The target is a DUF7146 domain-containing protein from Methylobacterium.

Target sequence: MMSLPAFAQALGGKIVSGGVSFAPSWHSDPRDLSGRLIPDPTFRNGYRAKTFSPADDPLRLRDYIDQMCGLPRFEHRADYRAPEPSPAEQARREEERERLRLVRAAEDKIRAERLLRIWHAADEDPGGLVRLRYLREIRRVELPDEACGYTVRFHRACPWEGDRVPAMVCAFRDLHTNEVVGLHRTRLDPETGAKIGRRMLGRVTGAAIMLTPPADVTMGLHIAEGVESALAGMMLDLRPMWATGSAGGIASFPVLGGLDVLTICAETDRSGANAAAIQECGTRWVEAGRAVDVVQPRGAGDMNDVLTEEPGR

Starting minibinder: MDEPFFPFSLDDYLDEKEALREAHRNGEDPEEFLEAMAASDDLVERVAGRFLLRIWRDYQALGRPLFGAAA

A model of the two together, with the target as the first chain:
Amino acid sequence: MMSLPAFAQALGGKIVSGGVSFAPSWHSDPRDLSGRLIPDPTFRNGYRAKTFSPADDPLRLRDYIDQMCGLPRFEHRADYRAPEPSPAEQARREEERERLRLVRAAEDKIRAERLLRIWHAADEDPGGLVRLRYLREIRRVELPDEACGYTVRFHRACPWEGDRVPAMVCAFRDLHTNEVVGLHRTRLDPETGAKIGRRMLGRVTGAAIMLTPPADVTMGLHIAEGVESALAGMMLDLRPMWATGSAGGIASFPVLGGLDVLTICAETDRSGANAAAIQECGTRWVEAGRAVDVVQPRGAGDMNDVLTEEPGR
Amino acid sequence: MDEPFFPFSLDDYLDEKEALREAHRNGEDPEEFLEAMAASDDLVERVAGRFLLRIWRDYQALGRPLFGAAA
């Protein structure tokens, strides 16, 4: 029996009260959710269906559901074949796709404008809470001057789940336009500088935290998953350096024009997600004719763990 | 021979970087030292030498010192 989410996806409908509400394709307004489906294993193909429009043919509705969901159809005759969607039906579907695209674009613009207001309100000088208390004293890394303001800022009152908190804010920049498209927010205890939590805002895919500004990237680039791992690598001269924010960001890291070599700073995790991401990324870059290196820290951890474990560093 | 991207340890990187630092202190040319390392019969030296040579050349292109001020 198809699951409720599978029915919803196939019909382009909404899950409401244990069923799917949807607009049959022959209705001109896709917001007219006159079709209703409830999963039920005692019925043919595992569902019951009805329409709230009295003009709708129940057999047409059922044929439509079976077709859209890829289920066995009731055969009225041996030679029956479902008709192709009419040109008018195809035009309505294409118009709805365009409308949804425009709505999504408008929402994206609003989110981007809000995100930029947060970024522009953050202090370009990261200050003592970020540079001294959190990064130097707790994480034992230095923040390079070229990352201050361009990549790493301090927000005195960063939006945080309905509250406003002091936070280190790192820009995710689009890998092709270099525009700020996301924010990596680390909430800090104002008394100690300790990390309280971490949240992403906006887009991470196709973006990076460019701890070395792109203008200073020449023929090679180092990447790491975490900001603190990346900063630790930079202290060890693994630069120029960007952070991807996640294993998924490493896995999807595209081959960039003008770069002959990518170095991936590995970490060991219990899930194996970092190792899998490195394999996926490295294979893509090698298949594109680029050189790839991988650097493994000792033990179970990342570059920052190595720096915090060595006495007298 | 081998895998297209051989992973090597951070410890090996740091050891070979210290070898480069000592060579530099002794008046050897860093690029020539790294070219010799990258041509080594030893796999770890070859990989680390190739890697460090790229870093050295990037730093020279940017005018950035790899070892800081001379000790």

All structures and effects on binding here are a prediction model's presumably reasonable guesses, not measurements.

## Variant 1: F6M and Y59Q

The starting binder was the first template. Its Phe6, on the strand, grazed target Val294, while Tyr59, in helix 3, hydrogen-bonded to target Asp237 and lay against Arg239. The F6M/Y59Q variant roughly kept its predicted affinity and was not adopted. Met6 still grazed Val294 and Gln59 only brushed Arg239, suggesting that neither ring was essential.

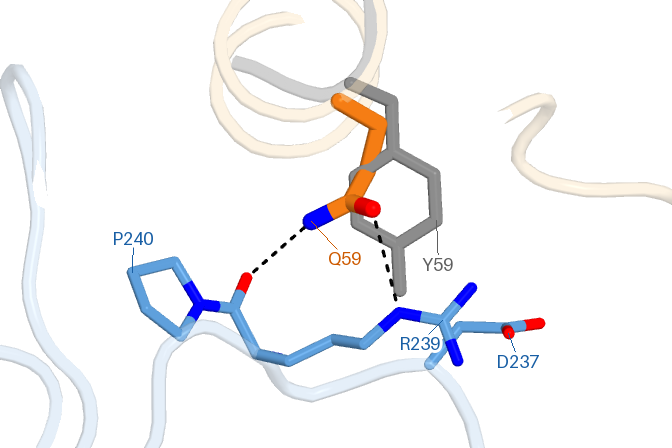
Y59Q beside target Asp237 and Arg239, with the old side chain gray, the new one orange and target residues blue. Throughout, dashed lines are the polar contacts of just the one model drawn; the discussion ignores those that don't recur across predictions.

## Variant 2: L10T and R50L

Binder Leu10, in helix 1, nestled among target Leu236, Val295, Pro297, Met303 and Val306. Arg50, in helix 3, formed a salt bridge with target Asp293. The predicted outcome of L10T with R50L was a large loss of binding, so the template stood. The binder could not be placed reliably. A polar threonine in a greasy pocket, the missing charge, or both may be responsible.

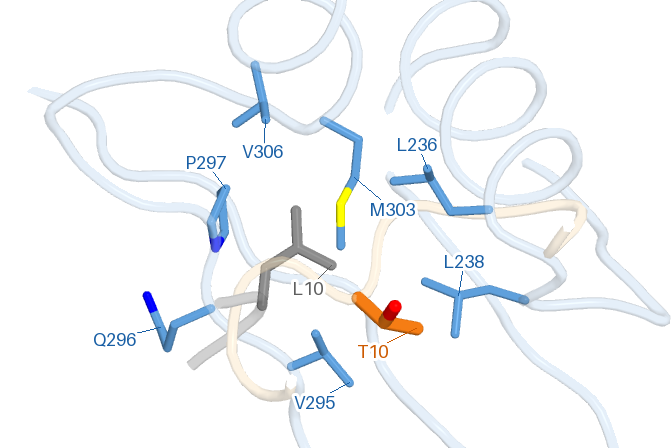
L10T, overlaid on the template's pose, among target Leu236, Val295 and Met303.

## Variant 3: F5M

F5M changed a binder strand residue that rested against target Gln279, Gly282, Val286 and Val292. The result was a steep decline in modelled binding, and the variant was dropped. No dependable pose emerged. Flexible methionine may have been a poor substitute for the ring in this version of the strand.

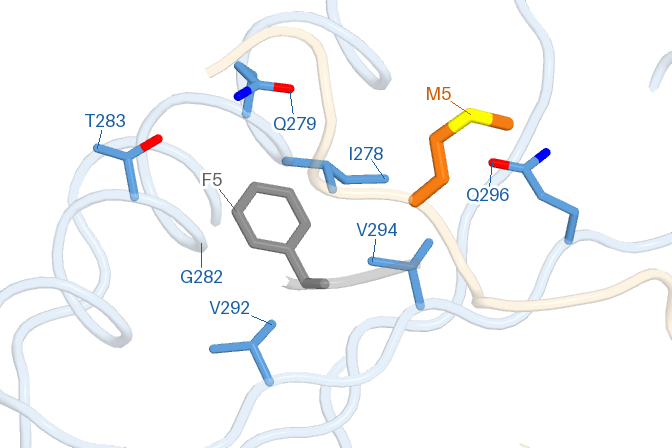
F5M, overlaid on the template's pose, near target Gln279, Gly282 and Val292.

## Variant 4: F6Y and Y13R

Binder Phe6 made only glancing contact, but Tyr13, in helix 1, leaned on target Leu238 and hydrogen-bonded to the backbone of Leu236. Predicted binding under F6Y and Y13R was severely impaired, and neither was kept. With the pose uncertain, trading Tyr13's ring for a charge beside two leucines is a plausible but unproven cause.

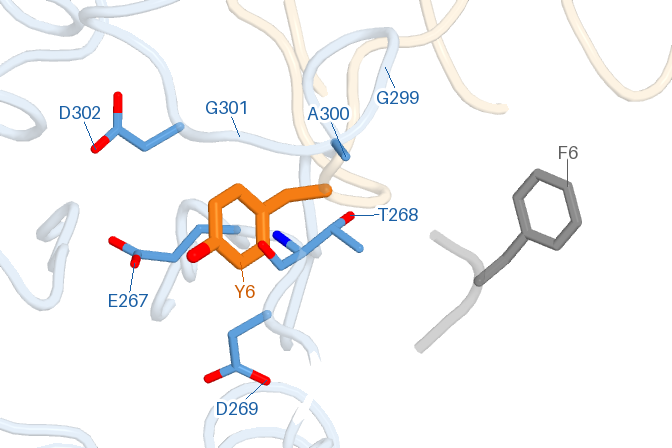
F6Y, overlaid on the template's pose, with target Glu267, Asp269 and Asp302.

## Variant 5: F5I and R54D

Binder Phe5 lay against a target helix, and Arg54, in helix 3, touched target Val261 and paired with Asp293. When F5I and R54D were introduced, the complex was predicted to be far weaker, leaving the template unchanged. There was no trustworthy pose, but aspartate could repel Asp293, and branched isoleucine might fit poorly.

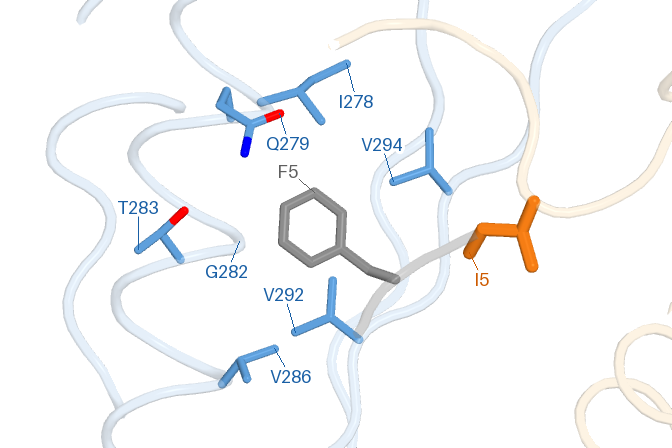
F5I, overlaid on the template's pose, near target Gly282, Val286 and Val292.

## Variant 6: R50Q and R64K

Binder Arg50 paired with target Asp293, while Arg64, in a loop, paired with target Glu146 but sat near the like-charged Arg239. The R50Q/R64K variant lost predicted affinity and was set aside. Its placement was uncertain. Since lysine preserves a positive charge and glutamine does not, position 50 is the likelier culprit.

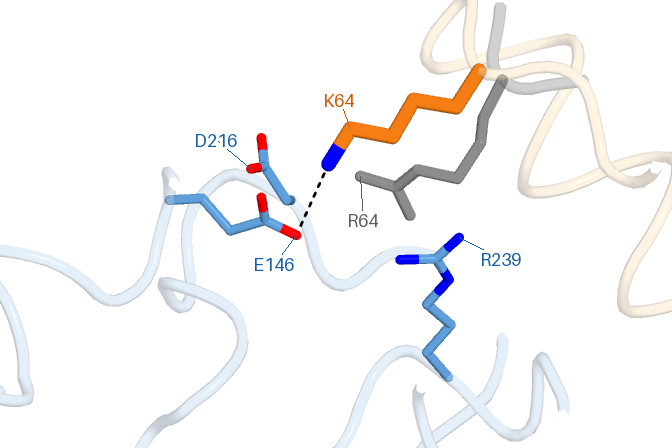
R64K with target Glu146, Asp216 and Arg239.

## Variant 7: K17I

Binder Lys17, in helix 1, made a salt bridge with target Asp237 and a hydrogen bond to the backbone of Leu236. The computed outcome of K17I was a large loss of binding, so lysine stayed. Isoleucine's side chain can make neither interaction, which probably explains why no convincing pose remained.

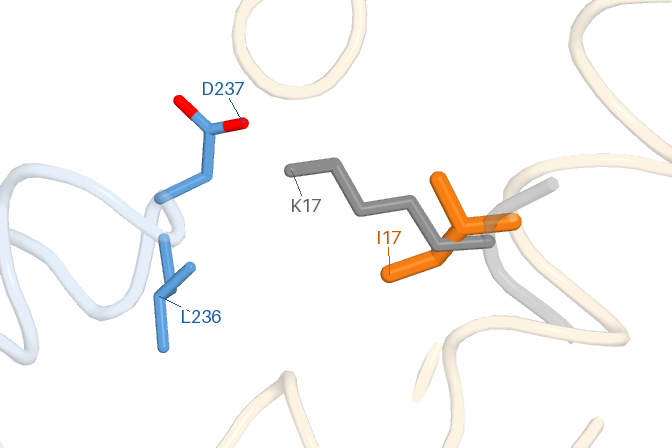
K17I, overlaid on the template's pose, beside target Leu236 and Asp237.

## Variant 8: F5M and P7S

F5M returned alongside P7S, both on the binder's strand. Phe5 covered the patch around target Gly282, and Pro7 rested on target Val294. Predicted binding improved, and this variant became the template.

Met5 contacted target Ile278, Gly282 and Val292. Ser7 touched little, but binder Phe6 gained backbone hydrogen bonds to target Val292 and Val294. Because F5M alone had fared badly, P7S made the difference in this pairing. Removing proline's constraint probably let the strand align better with the target's.

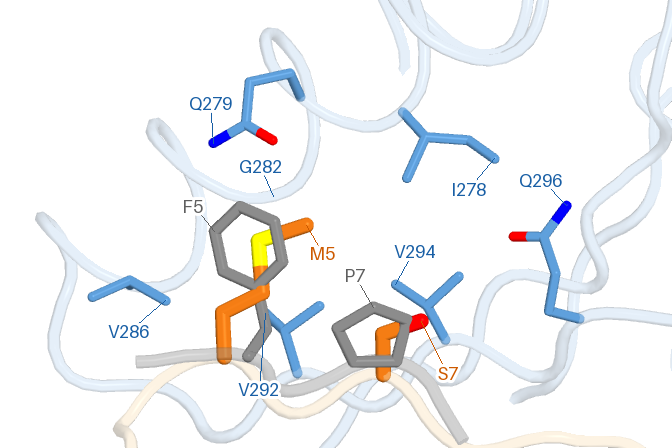
F5M and P7S along target Ile278, Val292, Val294 and Gln296.

## Variant 9: F6Y and R54H

Binder Phe6 now paired with the target strand, and Arg54 still bridged to target Asp293. Modelled binding under F6Y and R54H was impaired, so the template held. Tyr6 retained the backbone bonds, whereas His54 touched target Val261 without the salt bridge. Histidine is mostly neutral, making the lost charge a likely cause.

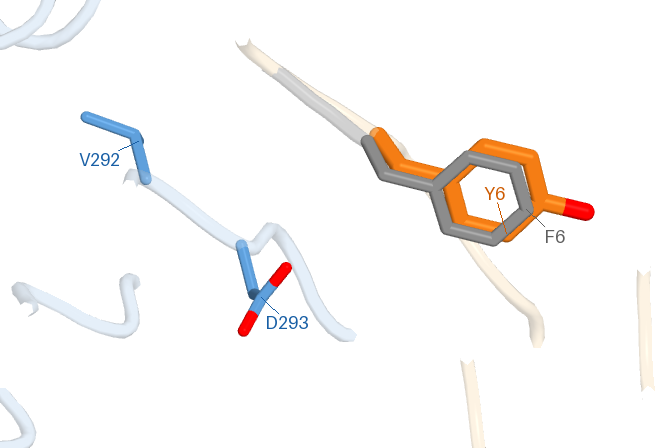
F6Y beside target Val292 and Asp293.

## Variant 10: F51Y

Binder Phe51, in helix 3, sat against target His222, Leu238, Thr263 and Asp293. When F51Y was introduced, the predicted complex was weaker, and phenylalanine stayed. Tyr51 added a hydrogen bond to His222, but binder Met5, Tyr13 and Lys17 each lost some packing. Accommodating the hydroxyl may have shifted the whole binder.

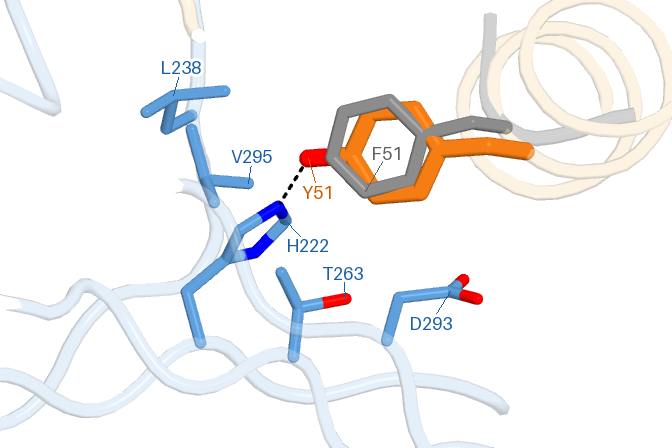
F51Y among target His222, Leu238 and Thr263.

## Variant 11: F51Y and R54H

Binder Phe51 and Arg54 both contacted target Asp293, through packing and charge respectively. The F51Y/R54H variant lost much of its predicted affinity and was discarded. No clear pose survived, perhaps because disturbed packing compounded the loss of a salt bridge.

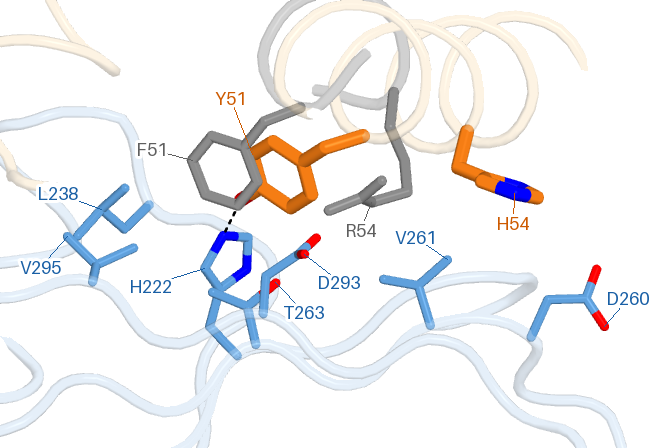
F51Y and R54H near target His222, Val261 and Asp293.

## Variant 12: L10V and L62V

Binder Leu10 occupied the hydrophobic pocket, and Leu62, in helix 3, touched target Asp216. The predicted outcome of L10V with L62V was a gain in binding, and both entered the template.

Val10 kept target Val295, Pro297 and Val306 but gave up Leu236 and Met303. Val62 still touched Asp216, and binder Ser7 gained a hydrogen bond to target Gln296. A smaller, still nonpolar residue at position 10 may have let the strand settle, though neither mutation was tested alone.

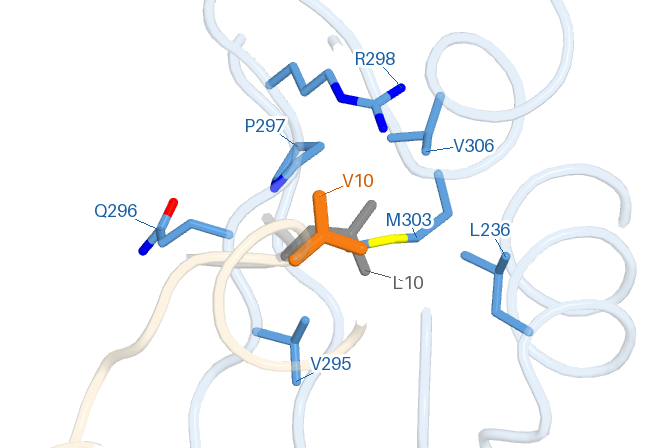
L10V among target Val295, Pro297 and Val306.

## Variant 13: P4G and I55L

P4G altered a binder loop residue that touched target Val286 and shared a backbone hydrogen bond with Val292. I55L altered a helix 3 residue resting on target His222. The result was an improvement in computed binding, and both were carried forward.

Gly4 kept only the backbone bond, and Leu55 made light contacts. Binder Val10 reached target Met303 and Val62 reached target Thr218, while binder Phe51 left His222. Binder Tyr59 moved its hydrogen bond to the backbone of target Asp237. The gain may reflect a subtle reseating of the binder.

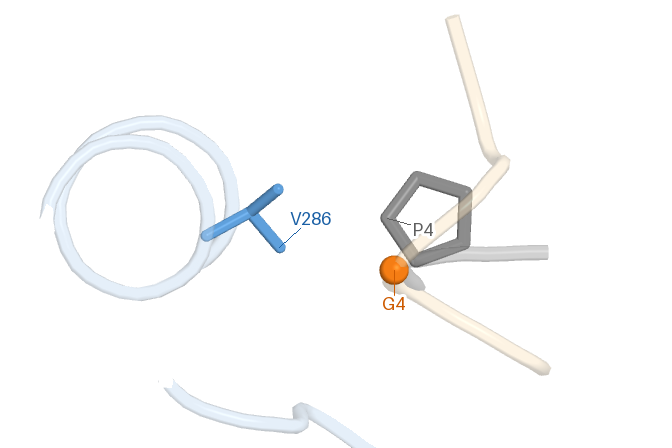
P4G beside target Val286.

## Variant 14: F6Y and E32A

Binder Phe6 held the target through its backbone, while Glu32, in helix 2, had no lasting contact. Predicted binding under F6Y and E32A was essentially preserved, and the template stayed as it was. Tyr6 made the same backbone bonds, so its hydroxyl probably mattered little.

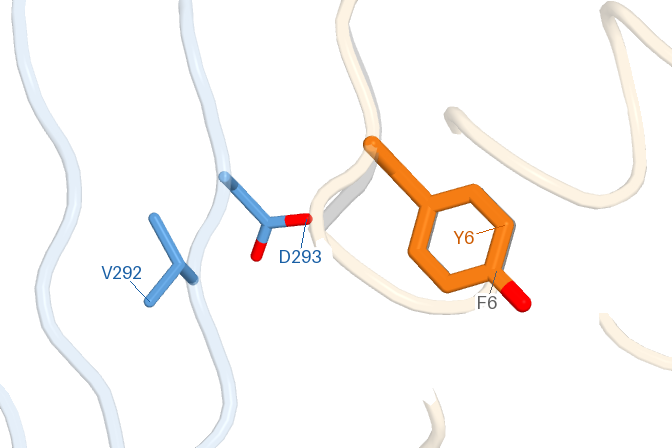
F6Y next to target Val292 and Asp293.

## Variant 15: A48V

Binder Ala48, in helix 3, did not consistently touch the target. When A48V was introduced, the modelled complex was tighter, and the mutation was kept. Val48 made no regular contact either, and binder Gly4 lost its bond to target Val292. The contacts do not explain the gain, though better packing within the binder is possible.

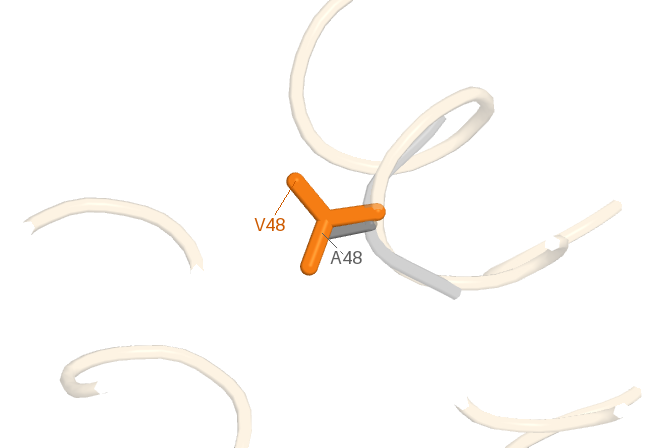
A48V, with no target residue close enough to draw.

## What this target wants

The best design carried P4G, F5M, P7S, L10V, A48V, I55L and L62V, and was predicted to bind far better than the start.

Final sequence: MDEGMFSFSVDDYLDEKEALREAHRNGEDPEEFLEAMAASDDLVERVVGRFLLRLWRDYQAVGRPLFGAAA

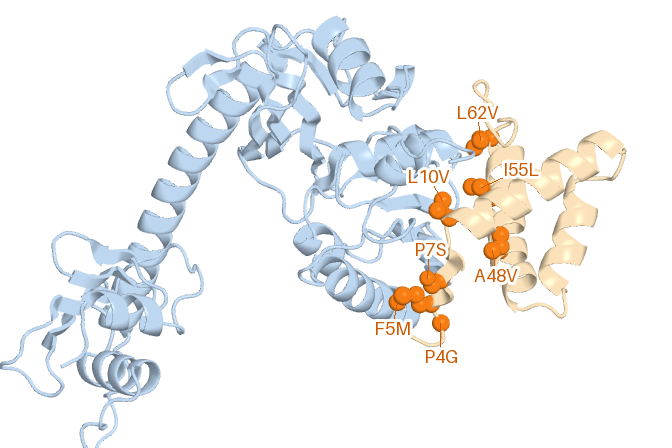
The final complex, with the target pale blue, the binder pale orange and mutated side chains as orange spheres.

The predictions favor backbone pairing from binder positions 6, 8 and 10 to target Val292, Val294 and Gln296. The side chain at 6 seems forgiving, while methionine at 5 worked with serine at 7 but not with proline.

They also favor nonpolar packing from Val10 and Phe51, tyrosine at 13 against target Leu236 and Leu238, and complementary charges: binder Lys17 to target Asp237, Arg50 and Arg54 to target Asp293, and the never-varied Asp11 to target Arg298.

They argue against replacing Lys17 with a hydrophobic residue or adding a hydroxyl to Phe51. Less directly, since these mutations came in pairs, they discourage a polar residue at 10, arginine at 13, and removing the positive charge at 50 or 54.